# A minibinder for an Actinomycetota sigma-70 region 4 protein

The binder covers an alanine-rich helix face, a neighboring strand edge and the N-terminal segment of its target, an RNA polymerase sigma-70 region 4 domain-containing protein from Actinomycetota.

Target sequence: MAGELGPRVVVTRDERGWRAEIPELAAQRRAGSLYALDRRVRGLLGRGWVEYDFHTGDAALDRLVAGVRAARRAAQVAEERARGLTERVIALAPGLSVRDLGVMLEISHQRVHQLLRRRGQPGEGVNGAG

Starting binder, 65 residues in three helices: NNNMEVLRELYRKQDAAKTKEEQKELLKEVKELIEKVEKTGKYIELAMAIEIFYGMFEKEYKAMQ

Co-folded model of the target and the binder:
């Protein structure tokens, strides 16, 4: 089982700045800016996706922000998937040129060339470059 | 925190669904997951991200008819 989802971080704004409450951890943090607050929250939770629940006082704004953040995370995972599928295409079509593969995959032929070189080096780290 | 892993697992399930029938059943499962996550009231961003996955998967499924 992939364990429990990451904790919700409830963010509010007041006259003194920003507050984050993390009910599942019985923790809270404060900062004068949201940027500084985020750094403090990540000190507790680590890197990656933090499930913020923003309460700025404008519900329409809060909903739009959630939408943008969700779209960015979905795009990140979709890009990870695209990189995996790209490697499968390259493996299935070794006779195509790097330029032809670039058109098929909608990436530069330089990027295709990099991927071909990495196929000969198992154990390379994650993170294709776009 | 591993909310991204929820989305990664959905893609792995999509890759494992080899037939159109399996894909149709997975689409139903994803829809139910969205509803379950939304019902918690706690994971607004995650629910929206799963909806985005659902939309892309449904589009791909319909395009292969």
């Amino acid at each position: 089982m992939a364990g429990e989802l990451g904790p919700r971080v409830v963010v509010t704004r007041d006259e003194r700045g920003w507050r984050a409450e993390i009910p599942e951890l019985a923790a809270q943090r404060r900062a004068g800016s949201l940027y500084a607050l985020d750094r403090r929250v990540r000190g507790l939770l680590g890197r990656g996706w933090v499930e913020y629940d923003f309460h700025t006082g404008d519900a329409a704004l809060d909903r739009l922000v959630a939408g943008v953040r969700a779209a960015r995370r979905a795009a990140q995972v979709a890009e990870e998937r695209a990189r995996g599928l790209t490697e499968r295409v390259i493996a299935l079509a070794p006779g195509l040129s790097v330029r032809d593969l670039g058109v098929m995959l909608e990436i530069s032929h330089q990027r295709v060339h990099q991927l071909l070189r990495r196929r000969g080096q198992p154990g390379e780290g994650v993170n294709g470059a776009g | 925190n591993n909310n991204m892993e929820v989305l990664r697992e959905l893609y792995r399930k999509q890759d494992a669904a080899k037939t159109k029938e399996e894909q149709k059943e997975l689409l139903k499962e994803v829809k139910e997951l969205i509803e379950k996550v939304e019902k918690t009231g706690k994971y607004i961003e995650l629910a929206m991200a799963i909806e985005i996955f659902y939309g892309m998967f449904e589009k791909e499924y319909k395009a292969m008819q």

All structures and binding outcomes here are computed predictions, not measurements. Each round applies its swaps to the binder that is the running best, beginning with this one.

## The helix face and strand edge

Q: Round 1 changes methionine 4 to lysine, methionine 48 to glutamate and alanine 49 to serine. Met4 lies against target Trp49, Arg73, Gln76 and Val77; Met48 covers target Arg63, Ala66, Gly67 and Ala70; Ala49 also meets that Ala70. What follows?

A: The swaps are predicted to impair binding severely, leaving no reliable placement for the binder. All three put polar groups at largely nonpolar contacts, where shedding water is probably costly.

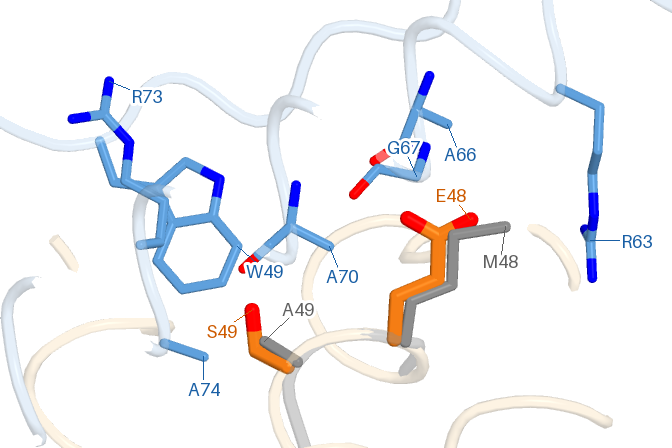
Methionine 48 to glutamate and alanine 49 to serine, overlaid on the earlier pose, with old side chains gray, new ones orange and target residues, including Ala66 and Ala70, blue. The close-ups each come from a single predicted structure, whose polar contacts are dashed; some don't hold up in repeat predictions, and the text doesn't count them.

Q: Round 2 swaps glutamate 45 to histidine, leucine 46 to methionine and methionine 56 to threonine. Glu45 forms a salt bridge with target Arg69 and a hydrogen bond with target Trp49, Leu46 touches target Leu5 and Trp49, and Met56 has no lasting contact. How does the design fare?

A: The combination is computed to be highly unfavorable, and no clear pose emerges. Losing the salt bridge is one plausible cause.

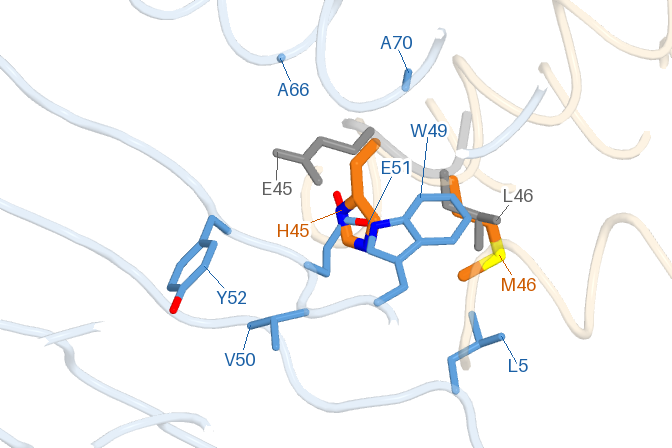
Glutamate 45 to histidine and leucine 46 to methionine, overlaid on the earlier pose near target Leu5, Trp49 and Glu51.

Q: Round 3 pairs valine 6 to alanine with alanine 49 to serine. Val6 grazes target Leu5, while Ala49 rests on target Ala70. What is the effect?

A: Binding is predicted to be greatly impaired, with the binder's position uncertain. Serine 49 also appears in round 1, suggesting that a hydroxyl suits this nonpolar spot poorly, though it is never tested alone.

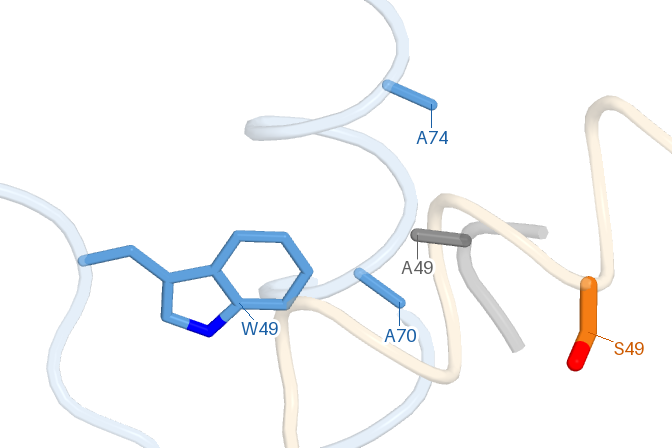
Alanine 49 to serine, overlaid on the earlier pose near target Trp49, Ala70 and Ala74.

## The binder's N-terminus and third helix

Q: Round 4 changes asparagine 1 to aspartate and threonine 40 to serine. Asn1 hydrogen-bonds to the backbone of target Trp49, and Thr40 has no regular partner on the target. What happens?

A: The pair is predicted to improve binding greatly and is carried into the running best. Neither new residue holds a steady contact. Elsewhere, binder Asn3, Arg8 and Phe53 gain contacts with target Leu5, Val77 and Ala74, respectively, while binder Met48 leaves target Ala70. The binder may settle differently, but the contacts do not clearly explain the gain.

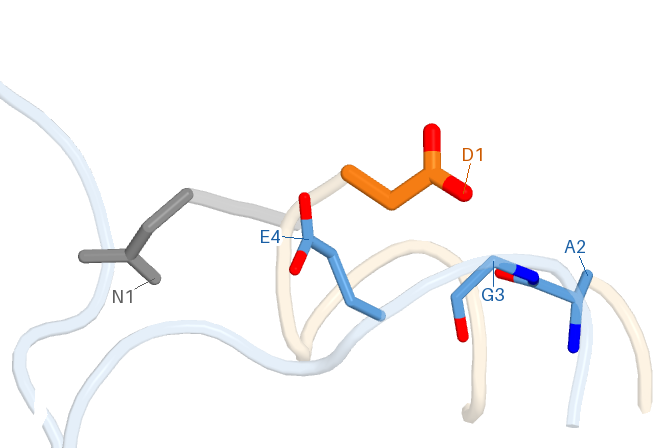
Asparagine 1 to aspartate near target Ala2, Gly3 and Glu4, with the old binder overlaid on the new pose.

Q: Round 5 takes leucine 33 to valine, leucine 46 to proline and isoleucine 52 to leucine. Leu33 touches target Met1, the Leu46 backbone hydrogen-bonds to target Glu51, and Ile52 covers target Ala71 and Ala74. How does this compare?

A: It is computed to be strongly unfavorable, without a dependable pose. Proline lacks a backbone amide hydrogen, so it probably breaks the bond to target Glu51.

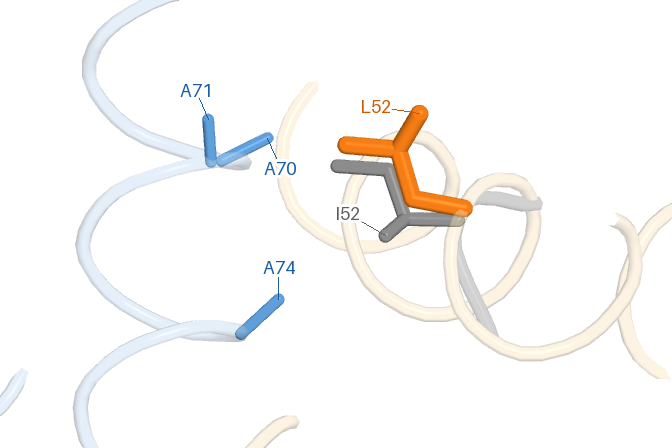
Isoleucine 52 to leucine, overlaid on the earlier pose near target Ala70, Ala71 and Ala74.

Q: Round 6 swaps valine 6 to isoleucine, phenylalanine 53 to leucine and methionine 56 to glutamate. Val6 brushes target Met1 and Leu5, Phe53 lies on target Ala74 and Val77, and Met56 has no stable contact. What results?

A: These swaps are predicted to improve binding, and all three join the running best. Ile6 skims target Glu4 and Leu5, Leu53 keeps target Ala74, and Glu56 stays free. Binder Asp1 now reaches target Gly48, while some packing on target Leu5 and Val77 is lost. Leucine may fit the helix face more easily than a rigid ring, but the credit cannot be divided.

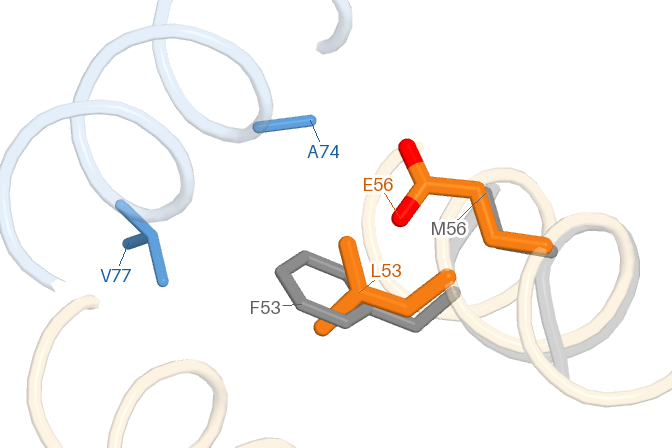
Phenylalanine 53 to leucine and methionine 56 to glutamate, with target Ala74 and Val77.

Q: Round 7 changes lysine 42 to glycine and glutamate 45 to tyrosine. Lys42 lies against target Arg8 and bonds to it through its own backbone; Glu45 engages target Trp49, Glu51, Ala66 and Arg69. What is the outcome?

A: A large impairment of binding is predicted, and the complex is poorly defined. Tyrosine cannot replace the salt bridge, and glycine may loosen the binder's loop.

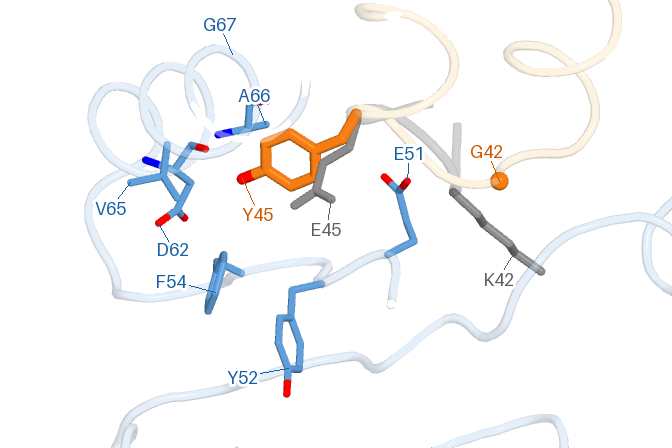
Glutamate 45 to tyrosine and lysine 42 to glycine, overlaid on the earlier pose near target Glu51, Tyr52, Phe54 and Ala66.

Q: Round 8 takes binder leucine 26 to phenylalanine, glutamate 51 to lysine and glutamate 60 to aspartate. None of the old residues consistently touches the target. What comes of it?

A: Predicted binding is essentially unchanged, so the running best stays. The new residues also lack steady contacts, which probably explains the tolerance. Binder Leu53 shifts from target Ala74 to Val77, which binder Arg8 also reaches.

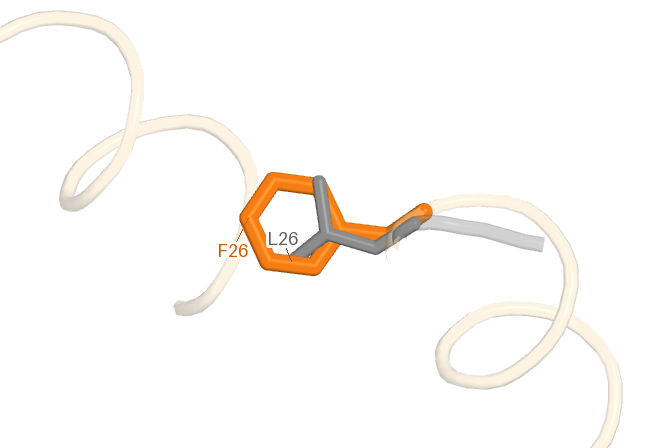
Leucine 26 to phenylalanine, with no target residue near enough to draw.

## Around the target's Trp49

Q: Round 9 combines tyrosine 11 to isoleucine with leucine 46 to phenylalanine. Tyr11 spans target Val77, Ala78 and Arg81, and Leu46 leans on target Trp49. How does binding respond?

A: The pair is computed to be very unfavorable. Ile11 only grazes target Arg81. Phe46 touches target Leu5 and Trp49 and keeps its backbone bond, but binder Glu45 loses its hydrogen bond to that tryptophan. Lost tyrosine packing and crowding by the new ring could both contribute.

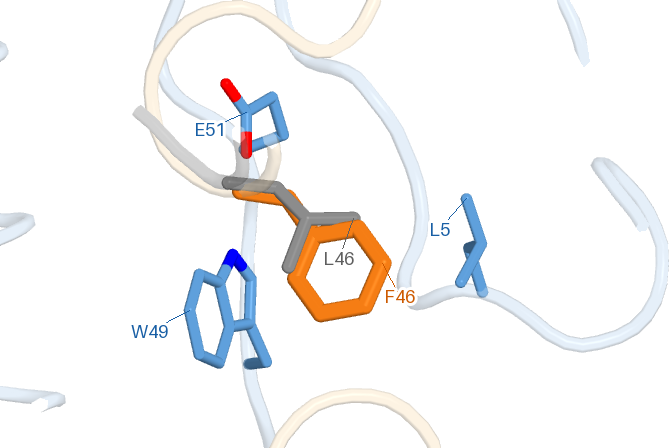
Leucine 46 to phenylalanine beside target Leu5, Trp49 and Glu51.

Q: Round 10 swaps aspartate 1 to tyrosine and tyrosine 11 to tryptophan. In the running best, Asp1 touches target Gly48 and Trp49, bonding to the latter's backbone; Tyr11 covers target Val77, Ala78 and Arg81. What do the swaps do?

A: They are predicted to impair binding. Tyr1 moves onto target Glu4 through Pro7 and Leu45, Trp11 misses target Ala78, and binder Lys42 loses its backbone bond to target Arg8. The new N-terminal contacts apparently do not repay these losses.

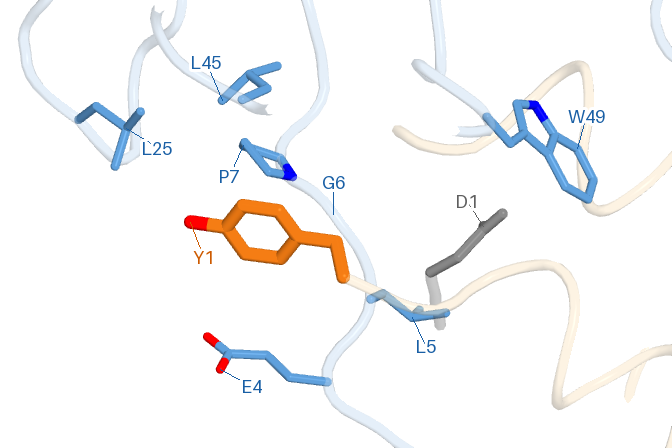
Aspartate 1 to tyrosine among target Glu4, Leu5, Gly6, Pro7 and Leu45.

Q: Round 11 changes lysine 36 to arginine, leucine 46 to isoleucine and leucine 53 to arginine. The old residues touch target Met1, Trp49 and Ala74, respectively. Where does this lead?

A: Binding is predicted to be sharply impaired, with no trustworthy pose. A charged arginine facing the nonpolar target Ala74 is a reasonable suspect.

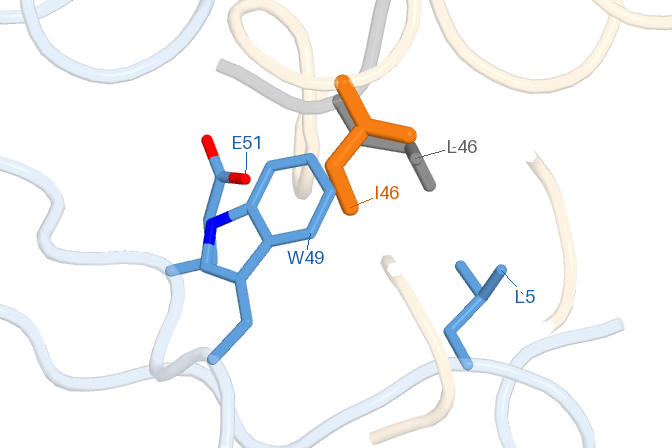
Leucine 46 to isoleucine, overlaid on the earlier pose near target Leu5, Trp49 and Glu51.

Q: Round 12 pairs asparagine 2 to leucine with glutamine 14 to alanine. Asn2 touches target Glu4 and Leu5, bonding to the latter's backbone, and Gln14 just reaches target Arg81. What happens?

A: The pair is computed to be about neutral and is not kept. Leu2 contacts target Glu4, Leu5 and Gly6, while Ala14 has no lasting contact. Added packing may offset the lost hydrogen bond.

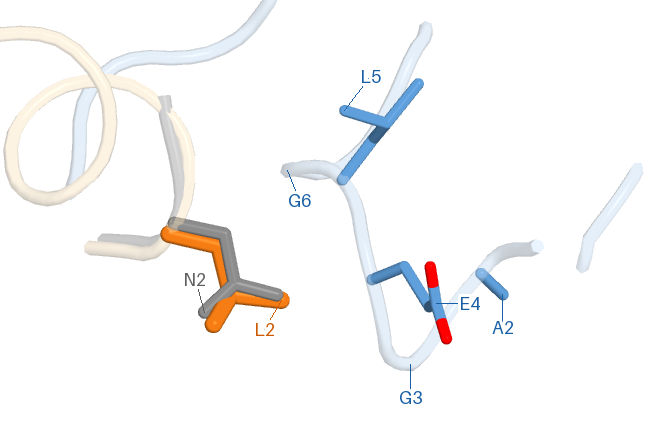
Asparagine 2 to leucine beside target Glu4, Leu5 and Gly6.

Q: Round 13 takes aspartate 1 to serine, leucine 7 to asparagine and valine 37 to isoleucine. Asp1 meets target Gly48 and Trp49, Leu7 sits among target Trp49, Arg73 and Val77, and Val37 has no regular contact. How does it turn out?

A: The swaps are predicted to impair binding heavily, leaving the pose unresolved. Asparagine's polar amide probably cannot replace leucine in this hydrophobic cluster.

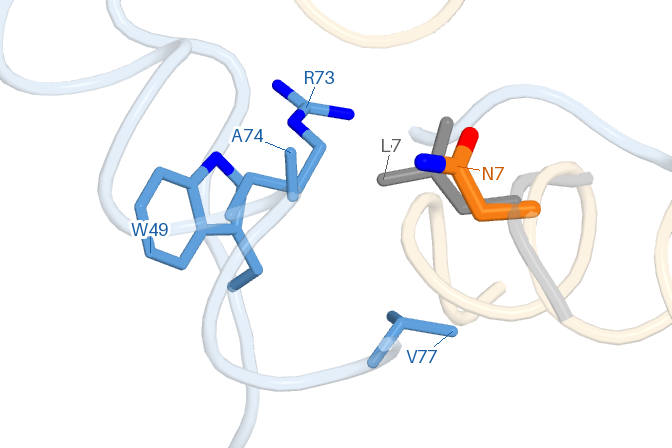
Leucine 7 to asparagine with target Trp49, Arg73, Ala74 and Val77.

Q: Round 14 swaps isoleucine 44 to threonine and leucine 46 to isoleucine. Both old residues hydrogen-bond through their backbones to target Glu51, and Leu46 touches target Trp49. What is the result?

A: The change is computed to be unfavorable. Both backbone bonds survive and Ile46 touches target Leu5 and Trp49, but binder Tyr43 loses its bond to the backbone of target Gly6. The altered side chains may nudge that neighboring tyrosine aside.

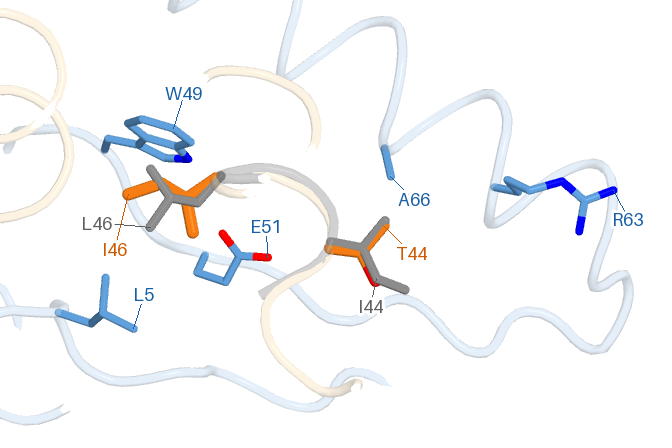
Leucine 46 to isoleucine and isoleucine 44 to threonine, with target Leu5, Trp49, Glu51 and Ala66.

## Along the target's helix

Q: Round 15 changes binder arginine 8 to proline and isoleucine 52 to tyrosine. That arginine forms a salt bridge with target Glu80, and Ile52 rests on target Ala71 and Ala74. What follows?

A: The variant is computed to be far less favorable, and it finds no convincing placement. Proline removes the charge and may distort the first helix, while tyrosine may be too bulky against the alanines.

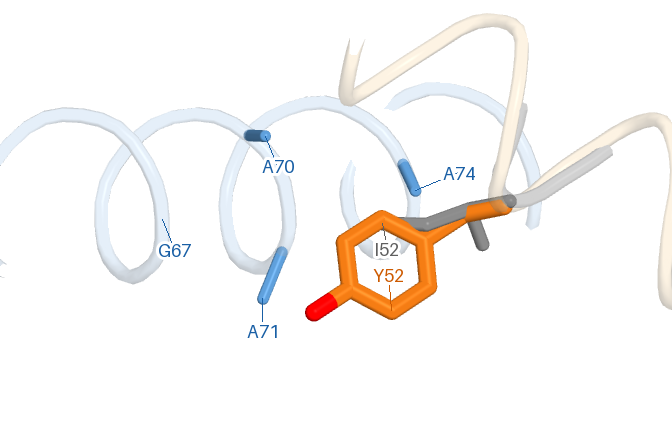
Isoleucine 52 to tyrosine, overlaid on the earlier pose near target Gly67, Ala70, Ala71 and Ala74.

Q: Round 16 combines methionine 4 to isoleucine with leucine 53 to valine. Met4 reaches target Trp49, Arg73, Gln76 and Val77, and Leu53 meets target Ala74. How does the design fare?

A: Binding is predicted to be badly impaired, with no settled pose. Both replacements are hydrophobic but shorter and branched near the backbone, so reach and shape probably matter here.

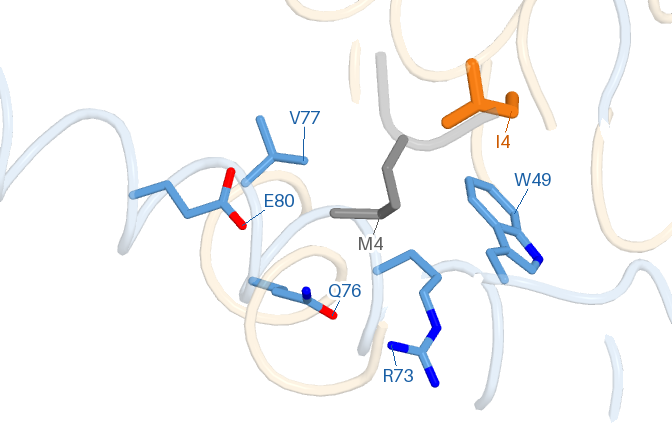
Methionine 4 to isoleucine, overlaid on the earlier pose near target Trp49, Arg73, Gln76 and Val77.

## The whole interface

The overall best is the round 6 design, predicted to bind far better than the start. It carries asparagine 1 to aspartate, valine 6 to isoleucine, threonine 40 to serine, phenylalanine 53 to leucine and methionine 56 to glutamate.

Final sequence: DNNMEILRELYRKQDAAKTKEEQKELLKEVKELIEKVEKSGKYIELAMAIEILYGEFEKEYKAMQ

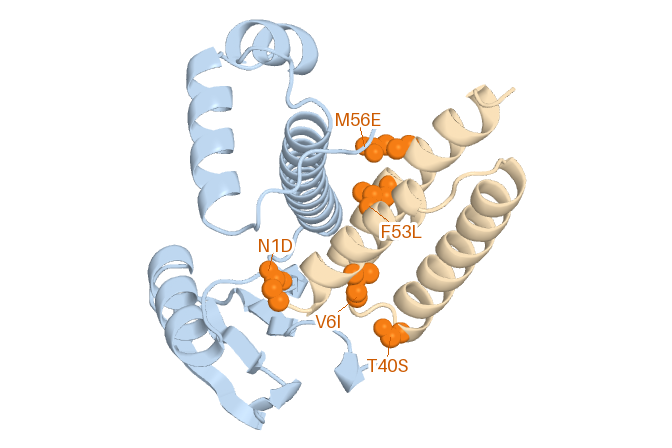
The final complex, with the target pale blue, the binder pale orange and side chains that differ from the start as orange spheres.

Because every round combines swaps, preferences at single positions are inferences. On the binder's first helix, the predictions favor hydrophobic Met4 and Leu7 against target Trp49 and Val77, followed by aromatic Tyr11. Binder Arg8 and Asp15 flank these with salt bridges to target Glu80 and Arg81. On the third helix, they favor nonpolar Met48, Ile52 and Leu53, with a small Ala49, over the target's alanine-rich face.

At the strand edge, favored designs direct the backbone of binder residues 44 to 46 toward target Glu51. They keep acidic Glu45 for target Arg69, Leu46 for target Trp49 and Tyr43 for the backbone of target Gly6.

Binder positions 2, 14, 26, 51 and 60 appear tolerant. The predictions argue against polar groups in the hydrophobic contacts, proline in the contacting helices, and bulkier or differently branched side chains at the closely fitted positions.